The binder covers a patch of its target made up of β-strands, neighbouring helices and the loops around them. The target is an RRM domain-containing protein from the Colletotrichum orchidearum species complex, and the binder is a 73-residue minibinder. All structures and outcomes here are computed predictions, plausible but untested by experiment.

Target sequence: MWIRNLPPNVTYNSLLGSIRGMGRVYATHINPPDEAKGHKTAAAKLVFFDLDAAQRFYSMASNPARRFIVQGMVAVVQHNRIKSEACDPGGNLSRALNIKGHPSFVNRRSLLGWFGEFFQYNLDEVVTIMHNEEMGEVRVLFGSYRSQAQAAYMALVRSHPPGQPGSLVWSVRYDHDPCA

Starting binder: VRRFRRRRLSPRTEAEARRILAEDVLADSPEARAWAADPSSTDDELFDLLERRAATGRISGTVFLLMTLVESD

In silico complex, binder last:
């Protein structure tokens, strides 16, 4: 699914923050305005996990009474005949991770810095759920499940927190996608 | 320069690698998609692809997943 006429300063947070009650987002990619071609607006590719979520989103965005608005601009959504449909064996996978562990590492700065050591990613949001002397709990929302939240999940599962091995562990799970 | 210990991948690992590359809706890597779509492509070609991508120094989550999958085979 293609989205056009996005603000030139659109972010993954502003785009995905404008999607509610549709379904889990499988992948998102923002194309900035192509100044060499005189483009004034951004565009994005958006893929849902489920085909019916894609249909709901298209129906909403194509309805003159509803419209899809991002940062005050009315976006144009194109429903391509050739659709990418994600095969998902489980209903729990998402672009959102819930991470718990020691607050010295389980925090925005440390987690984002650590993920950046392994791969490039696009960030939607980081929500601090808990941060005290005993426990950190953070929700990290990536722009995409495929190759972003999935890659971060694998990095957390196969590794131990920096510091004393075996004494500090973290847990990770896929969390609810706000777009659903 | 990252180098992989080359060995024949298990059928399960090869199938998952092909799935990851075939489902990479954001990657602009025609060579990776071509590898995944061709049943005659070899494990050595996959290792060559991963080594070239890792040599760029800034790797995608897709490349990271594949490297993780291959290393744990």
């Amino acid at each position: 699914m293609w989205i056009r006429n996005l603000p030139p300063n659109v972010t993954y947070n502003s785009l995905l923050g404008s999607i509610r009650g549709m379904g889990r987002v499988y992948a998102t990619h923002i194309n900035p305005p192509d100044e060499a071609k005189g483009h004034k607006t951004a565009a994005a590719k958006l893929v849902f996990f489920d085909l019916d979520a894609a249909q709901r989103f298209y129906s909403m965005a194509s309805n003159p009474a509803r419209r899809f608005i991002v940062q005050g601009m009315v976006a144009v959504v194109q429903h391509n005949r050739i659709k990418s449909e994600a095969c998902d064996p489980g209903g729990n996978l998402s672009r959102a991770l819930n991470i718990k562990g020691h607050p010295s590492f389980v925090n925005r700065r440390s987690l984002l810095g650590w993920f950046g050591e392994f791969f490039q990613y696009n960030l939607d949001e980081v929500v601090t759920i808990m941060h005290n002397e005993e426990m950190g709990e953070v929700r990290v929302l990536f722009g995409s499940y495929r190759s972003q939240a999935q890659a971060a999940y694998m990095a957390l599962v196969r590794s131990h927190p920096p510091g004393q091995p075996g004494s500090l562990v973290w847990s990770v799970r896929y969390d609810h996608d706000p777009c659903a | 320069v990252r180098r992989f210990r080359r060995r024949r991948l298990s059928p399960r690992t090869e199938a998952e690698a092909r799935r990851i590359l075939a489902e990479d809706v954001l990657a602009d890597s025609p060579e990776a998609r071509a590898w995944a779509a061709d049943p005659s492509s070899t494990d050595d070609e996959l290792f060559d692809l991963l080594e070239r991508r890792a040599a760029t120094g800034r790797i995608s989550g897709t490349v990271f997943l594949l490297m993780t999958l291959v290393e744990s085979d």

At the start, the binder's fourth helix lays Phe64, Leu65 and Thr68 against the target helix that carries Ala151, Met154 and Arg158. One binder loop sets Val25 and Leu26 on the strands and pairs Glu23 with target Arg146, while another brings Ile59 alongside target Gln120. Each step makes mutations in the working design, the best binder so far, and is compared with it.

What happens when the starting binder takes S60F/G61F/F64G?

Result: A large loss is predicted, and the mutations are dropped. Binder Ser60 and Gly61 originally just graze the target, while Phe64 rests against target Phe118, Phe119, Ala151 and Ala155. The variant cannot be placed reliably. Removing that aromatic ring while crowding two others in nearby probably spoils the fit.

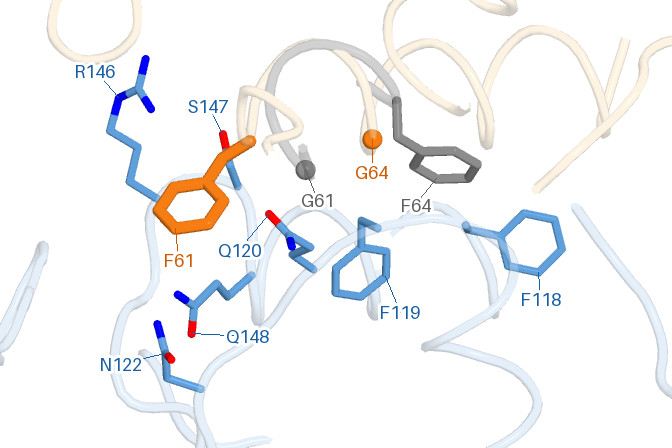
G61F and F64G are shown near target Phe118, Phe119, Gln120 and Ser147, with old side chains in gray, new ones in orange and target residues in blue. Only one of the repeated predictions is pictured each time, with dashes for its possible hydrogen bonds; only those that persist from model to model count as bonds in the text.

How does S60Y/G61Y/F64W compare with the starting binder?

Result: It is predicted to destabilize the complex severely, so the working design stays. Binder position 64 remains aromatic, but two small residues lying close to target Phe119 and Gln120 become tyrosines. There may be no room for them, although without a dependable bound structure no single mutation can be blamed.

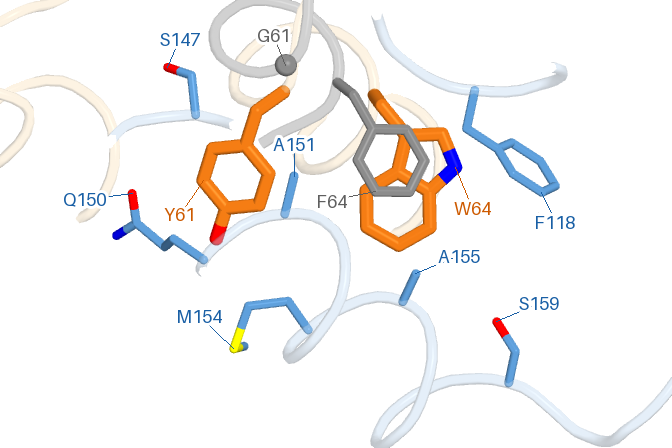
F64W and G61Y appear with target Phe118, Ser147, Ala151 and Met154.

What does S60K/E71W do?

Result: The predicted effect is negative, and the pair is set aside. Beforehand, binder Ser60 brushes target Phe119 and Gln120, and Glu71 has no lasting partner on the target. The variant's position is uncertain, and these sparse contacts do not explain the loss.

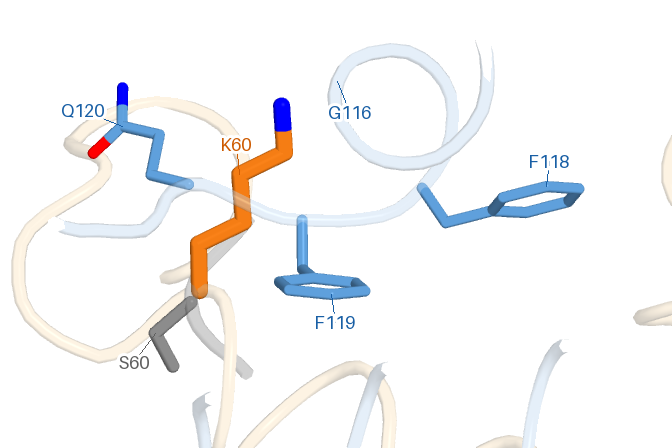
S60K is shown beside target Gly116, Phe118, Phe119 and Gln120.

What about S60E/F64N?

Result: This is predicted to be very damaging and is not kept. No clear binding arrangement emerges. A small, polar asparagine is probably a poor substitute for binder Phe64 among the target's phenylalanines and alanines, though the new charge at position 60 may contribute.

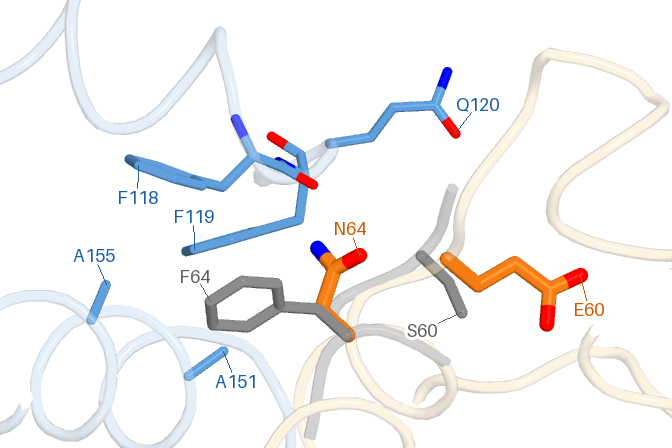
F64N and S60E are overlaid on the earlier design's pose, near target Phe118, Phe119, Gln120 and Ala151.

How does the binder respond to R19L/V25T/L26F?

Result: The mutations are predicted to be tolerated, with no real gain, so they are not adopted. Binder Leu19 removes a positive charge near target Arg146, and Phe26 adds target Thr28 and Lys45 to the leucine's contacts with Ala27 and His29. Thr25, however, gives up the valine's packing on target Ala27 and Val47 and merely skims Lys45. Elsewhere, binder Thr68 gains a backbone hydrogen bond with target Arg158, while Leu65 leaves target Met154. These changes may cancel out.

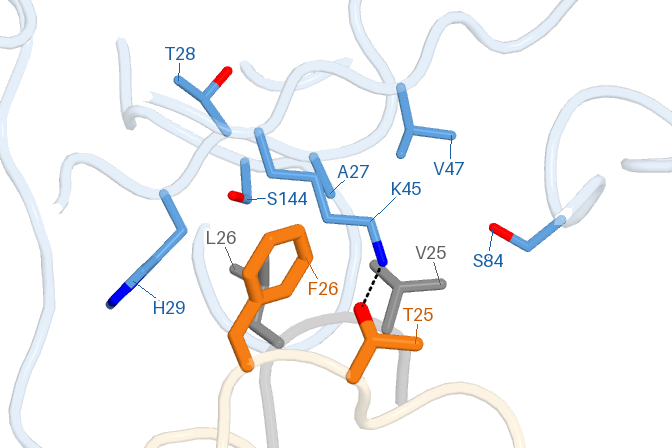
L26F and V25T are drawn with target Ala27, His29, Lys45 and Val47.

What follows from L26F/F64Y/T68Q?

Result: The predicted effect is neutral, leaving the working design unchanged. Binder Tyr64 meets the same target residues as the phenylalanine, suggesting that the site accepts another aromatic ring. Phe26 additionally reaches target Thr28, and Gln68 reaches target Met154 as well as Arg158, without evident benefit.

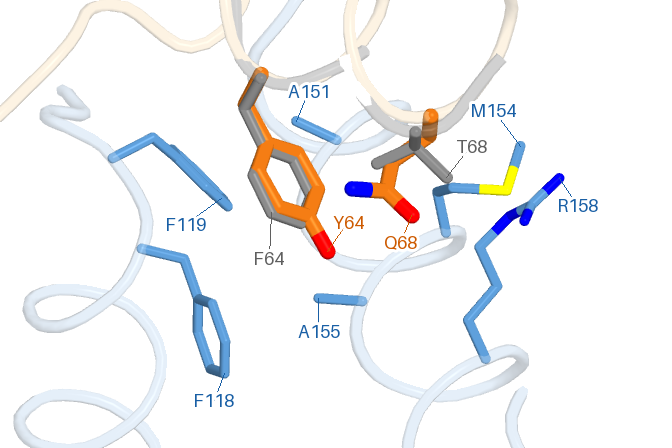
F64Y and T68Q are seen against target Phe118, Phe119, Met154 and Arg158.

What is the effect of I59F/G61L/T68N?

Result: There is a large predicted loss, and the variant is discarded. In the working design, binder Ile59 makes a backbone-to-backbone hydrogen bond with target Gln120, and Thr68 leans on target Arg158. The variant has no trustworthy placement. Every step that enlarges Gly61 has fared badly, hinting at tight space there, though other mutations always accompany it.

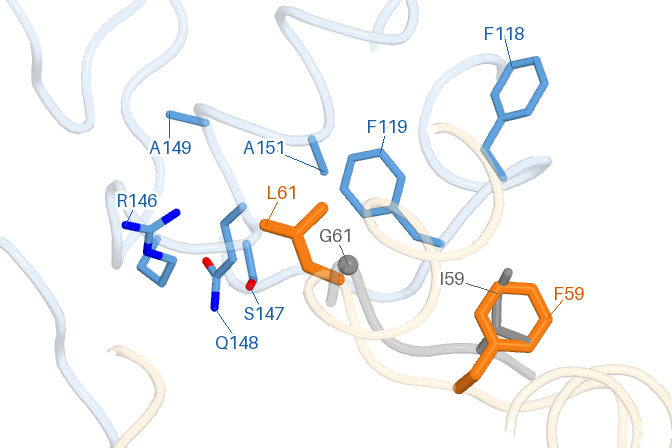
G61L and I59F are overlaid on the earlier design's pose, near target Phe119, Ser147 and Ala151.

Where does E23R/I59L/L65P lead?

Result: The predicted effect is strongly negative, so the starting binder remains. The new contacts cannot be assigned, but chemistry suggests two causes. Binder Arg23 puts a like charge where the glutamate forms a salt bridge with target Arg146. Proline may also distort the fourth helix, where Leu65 packs against target Ser147, Gln150, Ala151 and Met154.

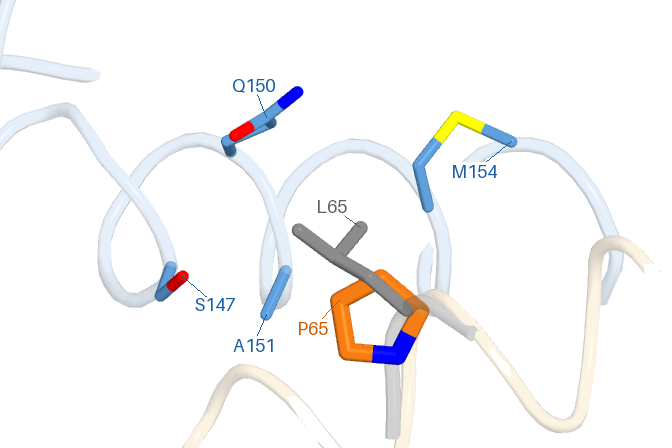
L65P is overlaid on the earlier design's pose, beside target Ser147, Gln150, Ala151 and Met154.

What does F64W/T68V change?

Result: The pair is predicted to be advantageous and enters the working design. Binder Trp64 keeps the phenylalanine's contacts and extends to target Met154. Val68 stays against target Arg158 and also meets Met154. A larger ring and a methyl in place of a hydroxyl plausibly cover this methionine better, though their contributions cannot be separated. The earlier loss with F64W therefore probably owes more to the accompanying tyrosines.

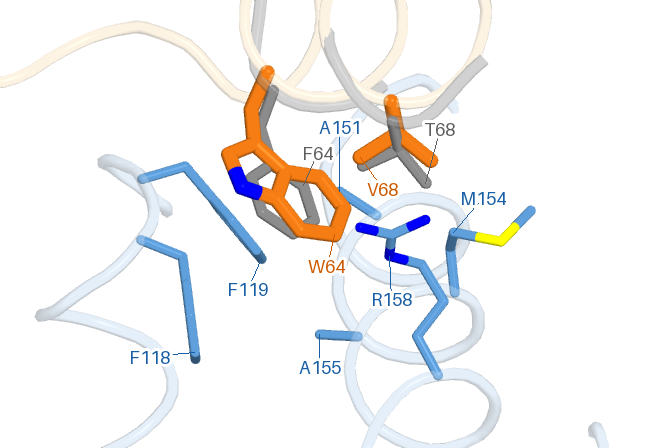
F64W and T68V are shown with target Phe118, Phe119, Met154 and Arg158.

How does this working design fare with L26M/A27D?

Result: Neither gain nor loss is predicted, and the pair is left out. Binder Leu26, by now only lightly touching the target around His29 and Arg146, becomes a methionine lying against target Gln120. Binder position 27 has no persistent contact either way. Other shifts may offset each other: at target Arg146, for example, binder Glu16 gains a salt bridge, but Ile20 loses a backbone hydrogen bond and Arg19 brings a like charge close.

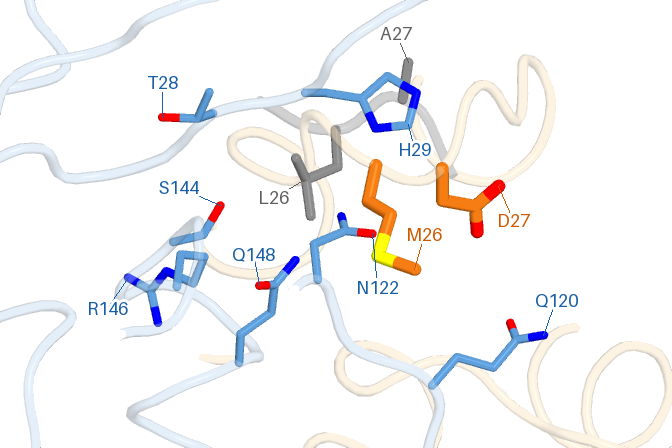
L26M and A27D appear with target His29, Gln120 and Arg146.

What comes of E16Y/V25M/L65I?

Result: A large gain is predicted, and all three mutations are carried forward. In the binder's first helix, Tyr16 forms a hydrogen bond with target Gln150, where the glutamate had no steady partner. Met25 packs against target Ala27, Lys45 and Val47, replacing the valine's packing on Tyr26 and Ala27 and its backbone bond with Lys45. Ile65 adds target Ser147 to the leucine's contacts. Binder Glu23 also settles against target Tyr26, and Thr62 bonds with target Arg146. The longer reach of tyrosine and methionine may help, but the credit belongs to the set.

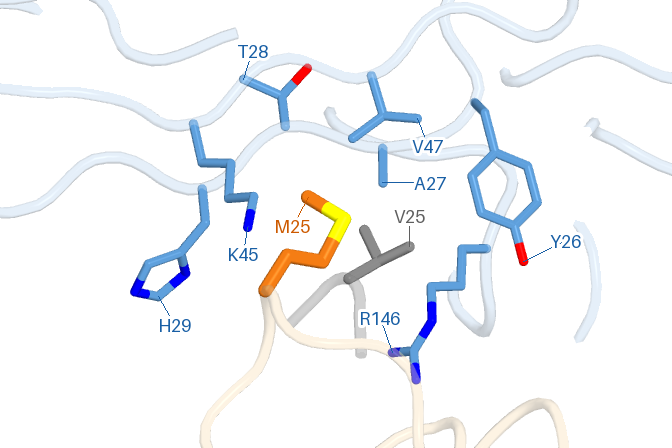
V25M is drawn among target Tyr26, Ala27, Lys45 and Val47.

What happens with A27D/S29D/I59V?

Result: These mutations are predicted to stabilize the complex and join the working design. Binder loop positions 27 and 29 make no regular contact with the target before or after, and Val59 preserves the backbone hydrogen bond with target Gln120. The contacts leave this gain unexplained.

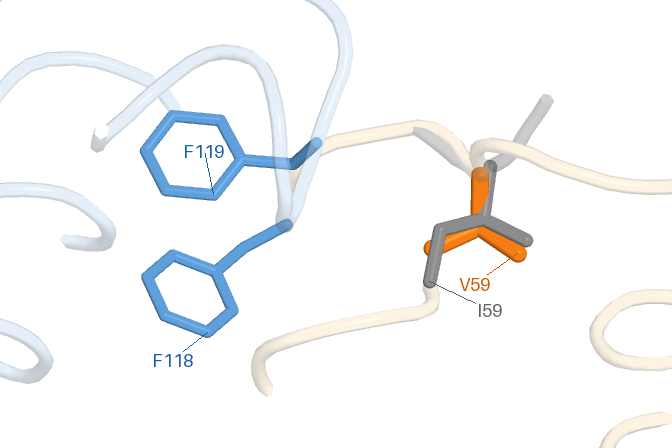
I59V is shown near target Phe118 and Phe119.

How does L26H/T62I turn out?

Result: It is predicted to be damaging and is rejected. Binder His26 touches target Trp2 and His29 but lacks the leucine's backbone hydrogen bond with His29. Ile62 still lies against target Arg146 and Ser147, yet has no hydroxyl to replace the threonine's hydrogen bonds with them. Losing these polar links is the likely cost.

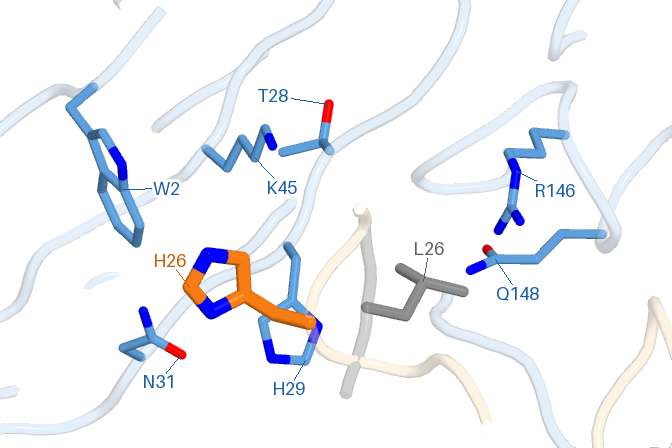
L26H is seen with target Trp2, Thr28 and His29.

What does R19W/R58I/I65L bring?

Result: It brings a predicted loss, so the working design stands. Binder Arg58 hydrogen-bonds to the backbone of target Gly116 and lies along Phe119 and Gln120, whereas Ile58 only packs against Glu117 and Phe119. Leu65 loses the isoleucine's contacts with target Ser147 and Ala151. Trp19 trades a glancing contact with target Tyr26 for packing on Glu85 and Ala86, and binder Tyr16 reaches target Cys87, apparently too little to compensate.

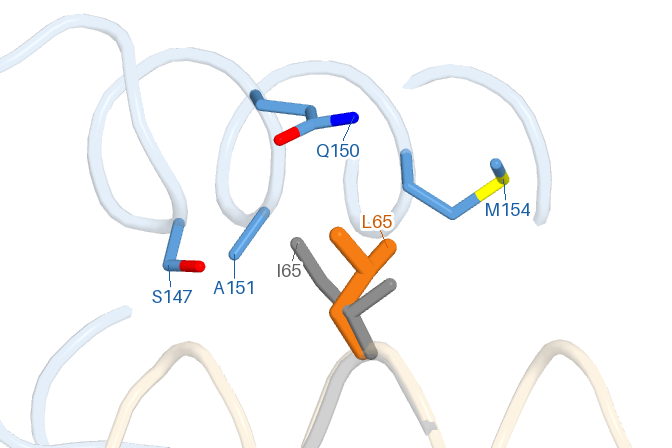
I65L is drawn against target Ser147, Gln150, Ala151 and Met154.

What is the outcome of I20W/E23D/V68T?

Result: The set is predicted to destabilize the complex greatly and is not retained. Binder Trp20 keeps the isoleucine's contacts with target Arg146 and adds Gln150, but binder Tyr16 loses its hydrogen bond to that glutamine, perhaps through crowding. The shorter Asp23 holds the salt bridge with Arg146 but no longer reaches target Tyr26. Thr68 keeps the valine's neighbours with a more polar side chain. Binder Asp24 also loses its backbone bond with target Lys45, and Met25 its packing on Arg146.

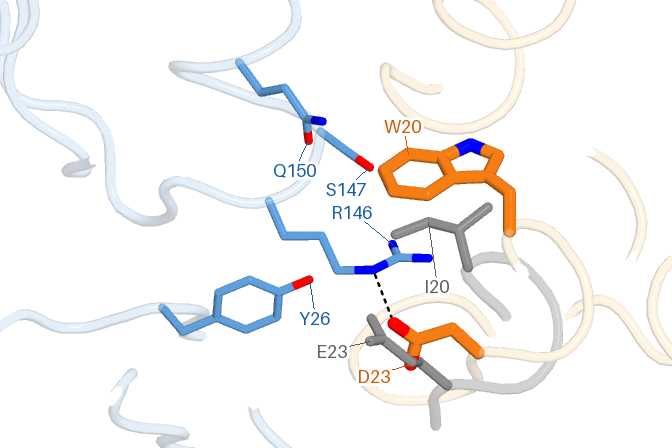
I20W and E23D appear with target Tyr26, Arg146, Ser147 and Gln150.

The best design overall carries E16Y/V25M/A27D/S29D/I59V/F64W/L65I/T68V, with a large predicted gain over the start and a confidently modelled interface.

Final binder: VRRFRRRRLSPRTEAYARRILAEDMLDDDPEARAWAADPSSTDDELFDLLERRAATGRVSGTVWILMVLVESD

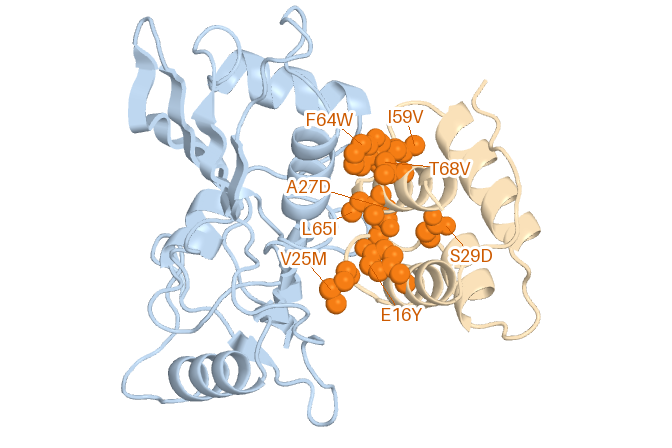
The whole final complex is shown with the target in pale blue, the binder in pale orange and the side chains that differ from the start as orange spheres.

What does this target want from a binder?

Against the target surface around Phe118, Phe119, Ala151 and Met154, the predictions favor a hydrophobic helix face, with a large aromatic at binder position 64, isoleucine at 65 and valine at 68. On the strands, they favor methionine at binder position 25 over target Ala27 and Val47, flanked by Asp24 pairing with target Lys45 and Leu26 bonding through the backbone with target His29.

They also favor a polar network around this packing: binder Glu23 with target Tyr26 and Arg146, Thr62 with target Arg146 and Ser147, Tyr16 with target Gln150, and Arg58 with target Gly116. Backbone hydrogen bonds join binder positions 20 and 59 to target Arg146 and Gln120, respectively.

Because the mutations come in groups, the warnings are inferences. The predictions argue against bulky residues at binder positions 60 and 61, a small or non-aromatic polar residue at 64, proline at 65, a shorter or positive side chain at 23, and trading the hydrogen bonds at 58 and 62 for hydrophobic contact alone.